User: How can a small helical binder grip a surface where greasy helix side chains lie among charged groups and an exposed loop? Burying the former is favorable, but covering the latter costs them their water. The target is an XRE-family helix-turn-helix transcriptional regulator from Paraburkholderia.

Target: MSYGDVLKEIITKRRRELGLTQREFARRADLAHVTICALERGDMRDPKISTLRAIAGALDIDVLLLVMGRATAHEPAWPLRTSRSAIESLAEPYRSLLDGLVATFVRDCHRITDQDLR

Starting minibinder: SDIDEIILEIFLYLILELFRDDTDEKDLTVKDVIELAPIMMKKFLENGDVDIEEVYEEFIEELFQ

The two are predicted to dock like this:
Amino acid sequence: MSYGDVLKEIITKRRRELGLTQREFARRADLAHVTICALERGDMRDPKISTLRAIAGALDIDVLLLVMGRATAHEPAWPLRTSRSAIESLAEPYRSLLDGLVATFVRDCHRITDQDLR
Amino acid sequence: SDIDEIILEIFLYLILELFRDDTDEKDLTVKDVIELAPIMMKKFLENGDVDIEEVYEEFIEELFQ
């Protein structure tokens, strides 16, 4: 399946779960109705990230999951598709490597944010 | 492998969240983000760390040449 086909399946299913017409969805996302039609035909194969964010906001789903092409009603509080249990079961040295990666990025994000407060 | 997928997802998350405003302003697409995350991952695996802001900025410069 292409990315466009996967994306349309996720979006159409979620829109219907919310009881939205395509026009109501387009209005929520602040997108043209023709854009929603193209999405739900599977024709939007490389959307802009800003378009996916608008879609995600209108459908109350995580934009990361749209980027990855995953249906995910069950991953709202964990920002990753990979389960916590899969991470917790990692053997050394892989657990230490992953921990270092995450710590580095969290530290760098906090440093950038704190610089704005100076 | 499972660890590679975990690392890739972390980089995807960080690109989407840390550079949220810039990705929107620069009109980056899904393909751009999917291409960037492995670059960050490769540098991390080679060196044990990565300067994600530097890699992002270099990628953006190359993208818009």

Model: The binder has to match nonpolar shapes while giving polar groups new partners. All structures here are predicted, and changes in binding are a model's judgment of those interfaces, not measurements. Each mutant is compared with the parent sequence, the best design so far.

User: What happens with D27E and V30A?

Model: The mutant ranks far worse. In the parent sequence, Asp27 forms a salt bridge with target Lys48, and Val30 nestles against target Tyr3, Pro47 and Leu52. The mutant cannot be placed reliably, so its contacts are unknown.

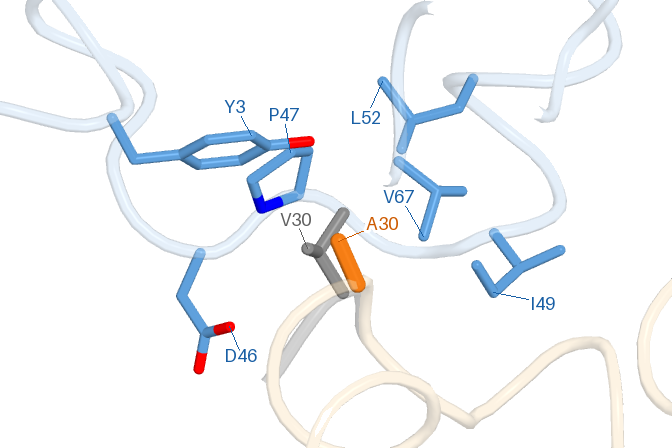
V30A near target Tyr3, Pro47 and Leu52, with the old side chain gray, the new one orange and target residues blue. Throughout, dashed lines are the polar contacts of just the one model drawn; the discussion ignores those that don't recur across predictions.

User: And E9S with I34V?

Model: This ranks far better and becomes the parent sequence. On the first helix, Ser9 still touches target Met68 but gives up glutamate's bonds to target Arg81 and Thr82. On the second, Val34 meets target Arg70 and Ala71, where isoleucine met Val67. The binder resettles, bringing its Leu12 onto target Val67. Smaller side chains may permit a better fit, though neither substitution is isolated.

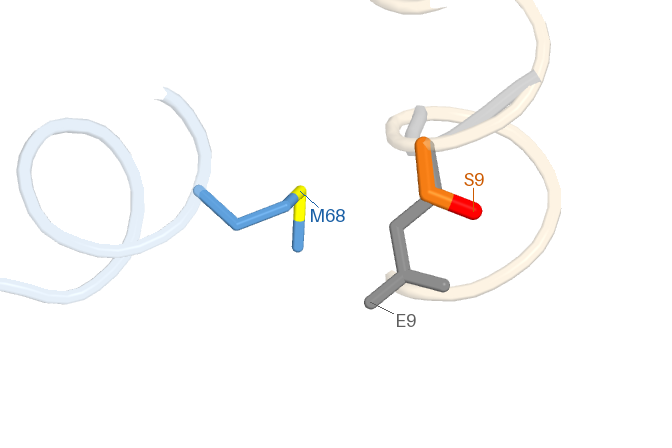
E9S beside target Met68, with the old binder overlaid on the new pose.

User: What about D22E and V30A?

Model: Together they rank far worse. Binder position 22 makes no lasting contact either way. Ala30 keeps its backbone hydrogen bond to target Pro47 but loses side-chain packing, including with target Leu52 and Val67, which suggests an underfilled pocket.

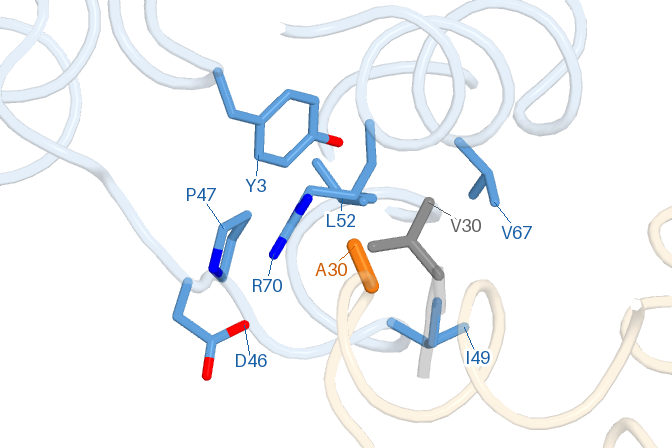
V30A among target Tyr3, Pro47, Leu52, Val67 and Arg70.

User: R20D and K31H?

Model: Far worse in the ranking. Asp20, on the first helix, replaces a like-charge encounter with target Arg53 by a salt bridge, and His31 keeps the backbone bond to target Asp46. But the binder moves, and its Thr23 and Asp24 lose their bonds to Arg53, perhaps outweighing the gain.

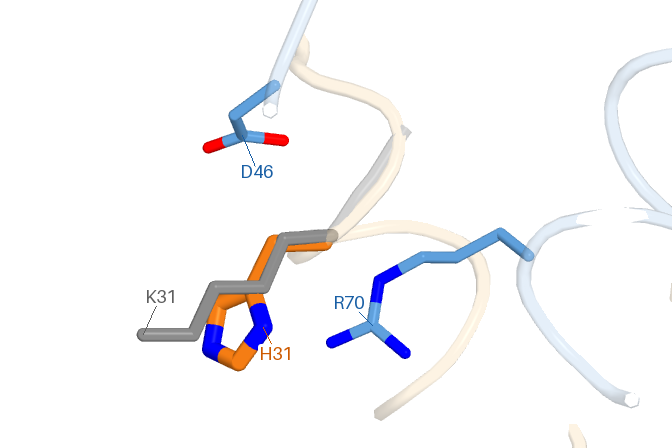
K31H near target Asp46 and Arg70.

User: How do L28M and V33L fare?

Model: They rank far worse. Met28, in the binder's loop, preserves the backbone bond to target Ile49, while Leu33 reaches beyond Ile49 to target Val67. The binder shifts and its Leu16 leaves Ile49, possibly through crowding.

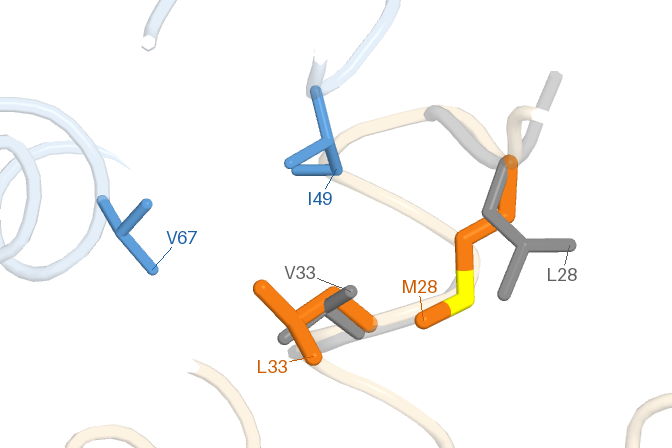
V33L and L28M near target Ile49 and Val67.

User: T23I with K31G?

Model: The pair ranks better and is carried forward in the parent sequence. Position 23 trades a hydrogen bond with target Arg53 for nonpolar contact with target Ile49. Gly31 still bonds to target Asp46, which takes only backbone. The added hydrophobic burial may help, but the credit cannot be divided.

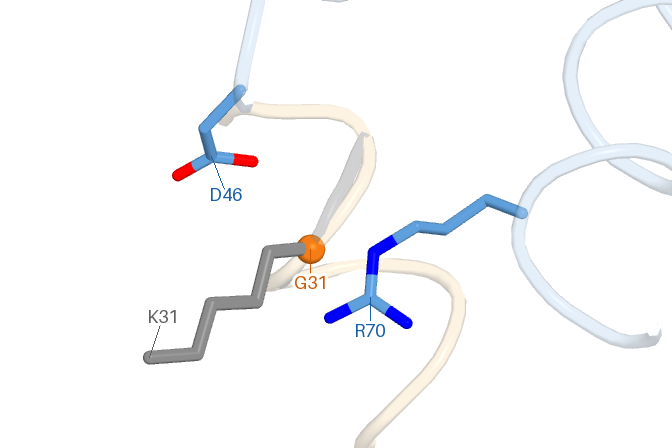
K31G near target Asp46 and Arg70, with the old binder overlaid on the new pose.

User: R20F and V33I?

Model: This mutant ranks far worse. Phe20 still lies against target Arg53 and Ile33 against target Ile49, while binder Leu16 loses target Val67. Such modest changes hardly explain the drop.

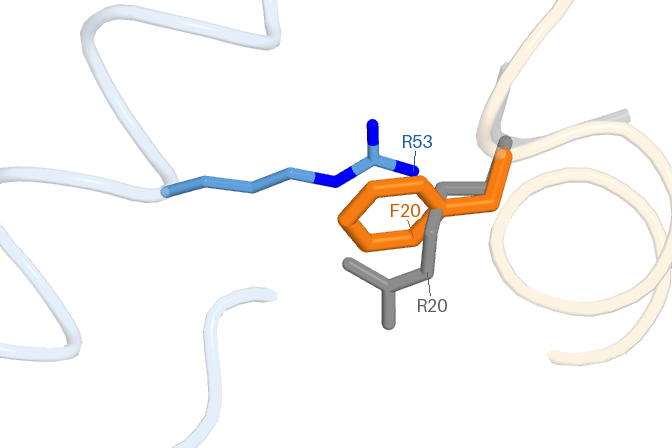
R20F beside target Arg53.

User: What do S9V and D24S do?

Model: The ranking stays about level, and the parent sequence stands. Val9 touches target Met68 as serine did. Ser24 surrenders the salt bridge to target Arg53 and only grazes target Ser50, so that bridge looks dispensable, unless valine compensates.

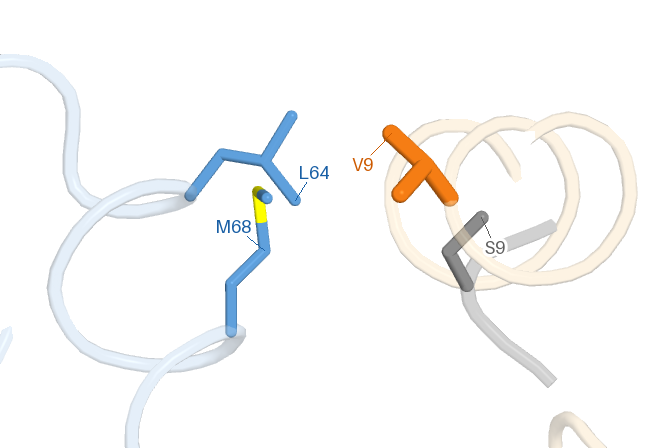
S9V near target Leu64 and Met68.

User: E17K with R20G?

Model: That ranks worse. Binder position 17 stays off the target. Gly20 scarcely reaches target Arg53, and binder Leu16 loses its backbone bond to that residue. Glycine may also loosen the helix.

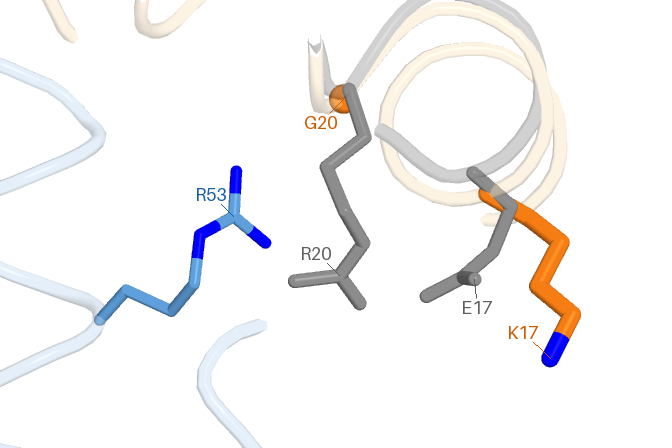
R20G and E17K with target Arg53.

User: L16N and T29Q?

Model: These rank far worse, with no dependable placement of the binder. In the parent sequence, Leu16 covers target Ile49 and Val67, and Thr29 hydrogen-bonds to target Asp46. Polar asparagine would probably suit leucine's greasy patch poorly.

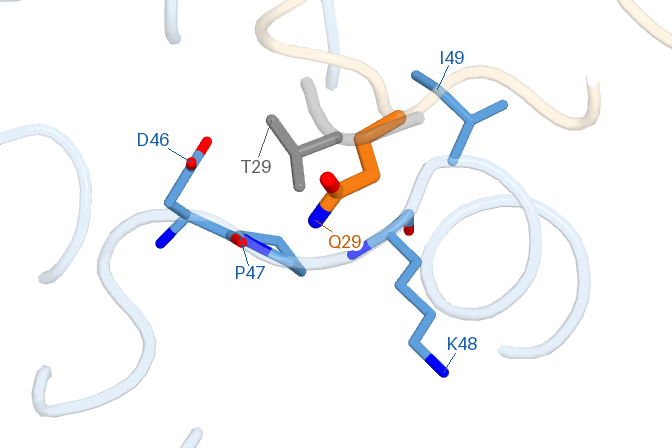
T29Q near target Asp46, Pro47 and Lys48, with the mutant overlaid on the earlier pose.

User: And D24Y with T29Q?

Model: It ranks worse. Tyr24 exchanges the bridge to target Arg53 for contact with target Ser50. Gln29 bonds to target Asp46 but loses Pro47. Since glutamine allows docking here, L16N is the likelier cause of the previous mutant's larger fall.

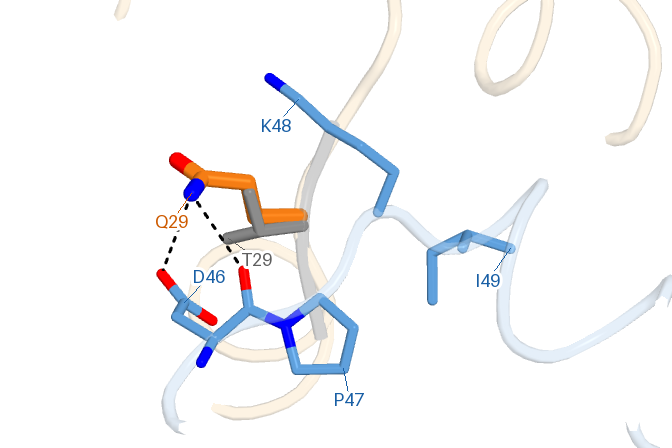
T29Q beside target Asp46, Pro47 and Lys48.

User: T29R and V30F?

Model: The result ranks far worse. Arg29 stays along the target loop, now bonding to Asp46's backbone. Phe30 keeps target Tyr3 but loses Leu52 and Arg70, and binder Val34 lifts off target Arg70 and Ala71. The ring may be too bulky to seat.

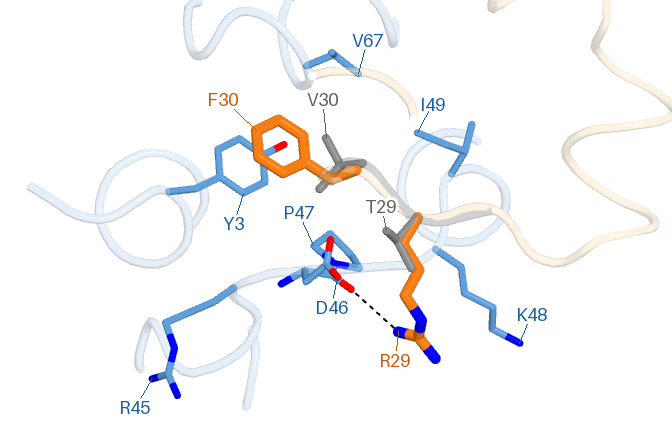
V30F and T29R near target Tyr3, Asp46 and Pro47, with the old binder overlaid on the new pose.

User: What about L12M with D27V?

Model: They rank worse. Met12, on the first helix, retains target Met68 but loses Val67. Val27 touches target Lys48 without offering it a countercharge. Either loss could matter.

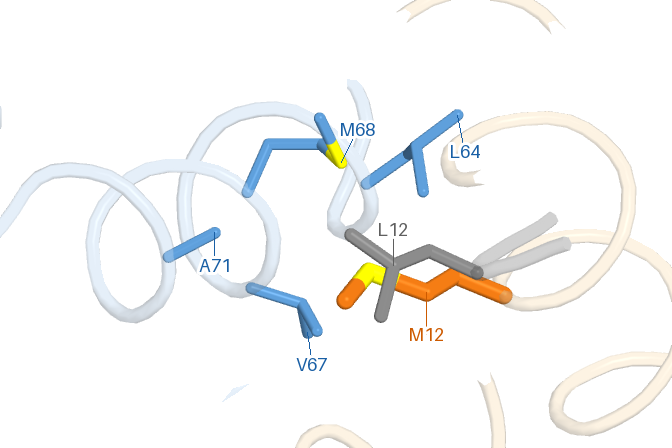
L12M near target Leu64, Val67, Met68 and Ala71.

User: D32Q and E46K?

Model: This combination ranks far worse. Both positions are on the binder's second helix, and neither holds a target contact before or after. Binder Leu16 loses its bond to target Arg53, but the contacts leave so large a drop unexplained.

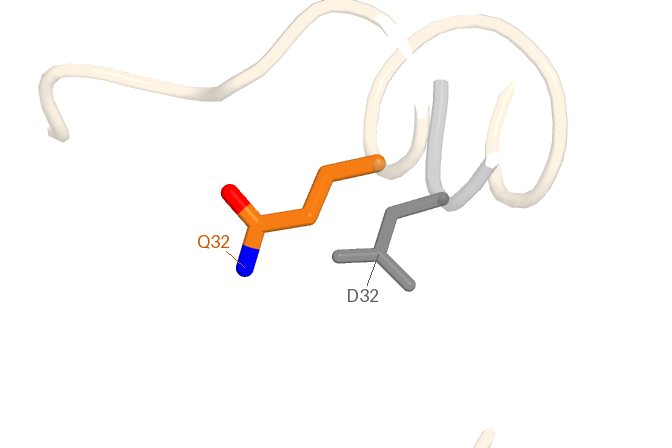
D32Q, with the old binder overlaid on the new pose and no target residue close enough to draw.

User: S9E with R20K?

Model: It ranks about the same, so the parent sequence stays. Glu9 touches target Leu64 as well as Met68, and Lys20 rests against target Arg53 as arginine did. Glutamate's harmless return hints that I34V mattered more earlier, though the backgrounds differ.

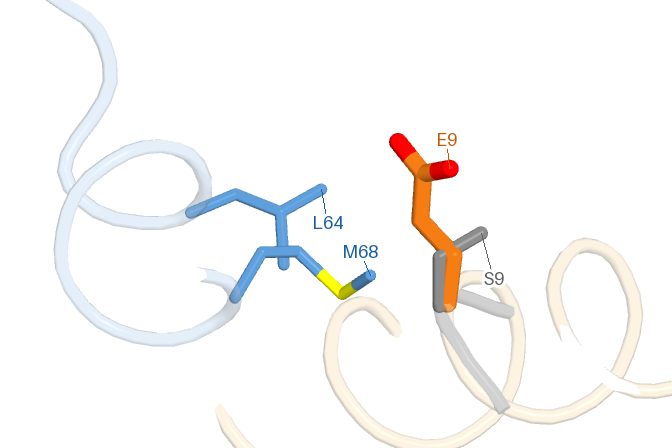
S9E near target Leu64 and Met68.

User: L12V and R20Y?

Model: The ranking is far worse. Val12 adds target Leu64 to Val67 and Met68, and Tyr20 still meets target Arg53. However, the binder repositions, and its Asp24 loses the bridge to Arg53. As with phenylalanine, a rigid ring may fit position 20 poorly.

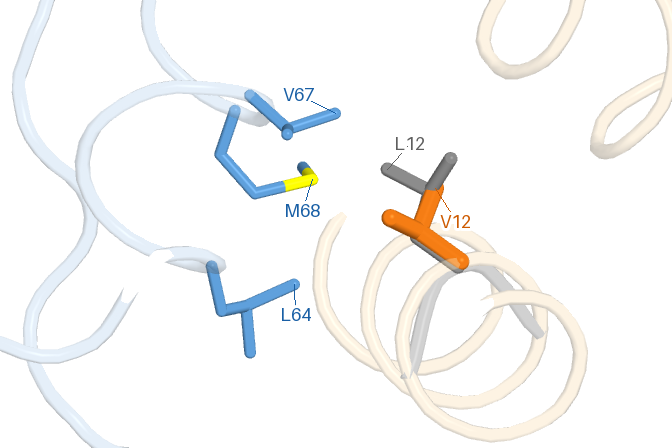
L12V near target Leu64, Val67 and Met68, with the old binder overlaid on the new pose.

User: L16Y and V30W?

Model: These rank far worse, and no trustworthy complex emerges. Binder Leu16 and Val30 both contact target Val67 in the parent sequence, and large rings plausibly overfill that space.

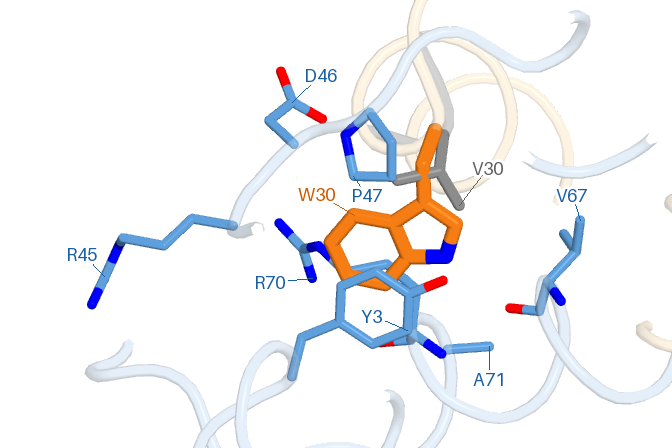
V30W near target Tyr3, Pro47 and Val67, with the mutant overlaid on the earlier pose.

User: D24E with V30N?

Model: The mutant ranks far worse. Glu24 fails to keep the bridge to target Arg53. Asn30 gains a hydrogen bond to target Tyr3, but the binder shifts, and one bond may not repay burying an amide among target Pro47, Leu52 and Val67.

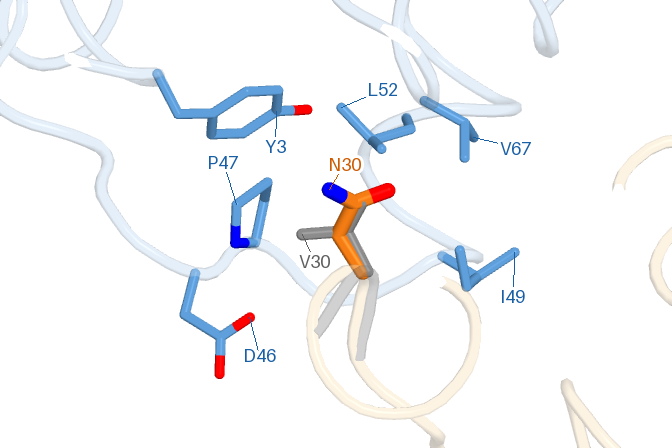
V30N among target Tyr3, Pro47, Leu52 and Val67, with the old binder overlaid on the new pose.

User: L12N and V30A?

Model: This pair ranks far worse. Asn12 loses target Val67, Ala30 loses target Leu52, Val67 and Arg70, and binder Val34 comes away as the complex rearranges. Both substitutions remove nonpolar surface, which probably loosens the fit.

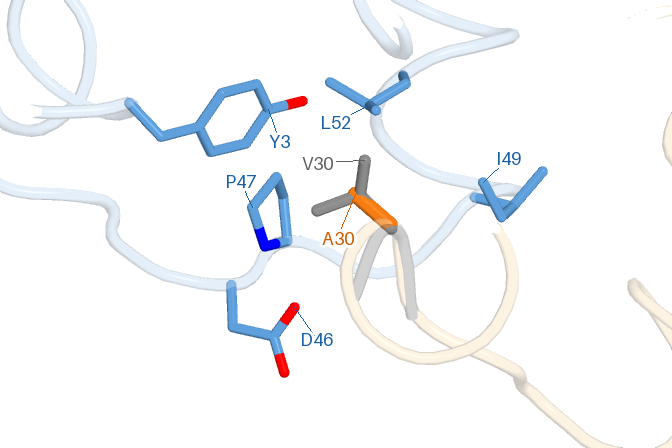
V30A near target Tyr3, Pro47 and Leu52, with the old binder overlaid on the new pose.

User: Which design is best overall?

Model: The one carrying E9S, T23I, K31G and I34V. It ranks far better than the start, with a confidently predicted interface.

Final sequence: SDIDEIILSIFLYLILELFRDDIDEKDLTVGDVVELAPIMMKKFLENGDVDIEEVYEEFIEELFQ

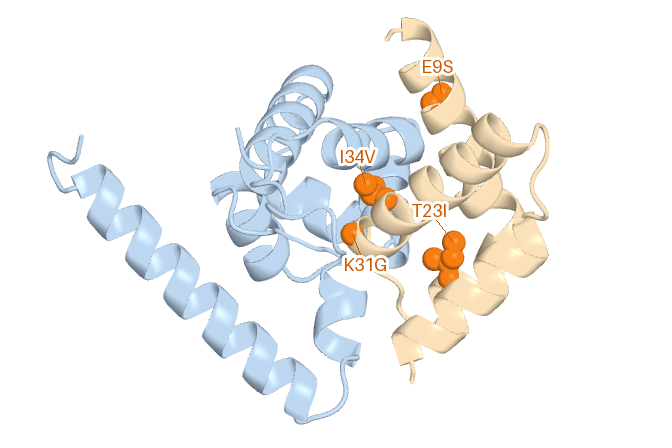
The final complex, target pale blue and binder pale orange, with side chains that differ from the start as orange spheres.

User: So what does this target want from a binder?

Model: The predictions favor closely fitted aliphatic side chains, though paired substitutions make each position's role an inference. Binder Val30 fills the pocket around target Tyr3, Pro47 and Leu52, and every mutant making it smaller, aromatic or polar ranks far worse. Binder Leu16, Ile23 and Val33 surround target Ile49, Leu12 covers target Val67 and Met68, and Val34 meets target Arg70 and Ala71.

Along the target loop, the favored arrangement has binder Asp27 pairing with Lys48, Thr29 bonding to Asp46, and backbone hydrogen bonds from binder positions 28, 30 and 31. Binder position 20 appears to prefer long, flexible arginine or lysine despite the neighboring target Arg53, while position 9 tolerates variety.

The predictions argue against rings or polar groups at binder positions 16 and 30, extra bulk at 33, and assuming that a new salt bridge or a change away from the interface is harmless.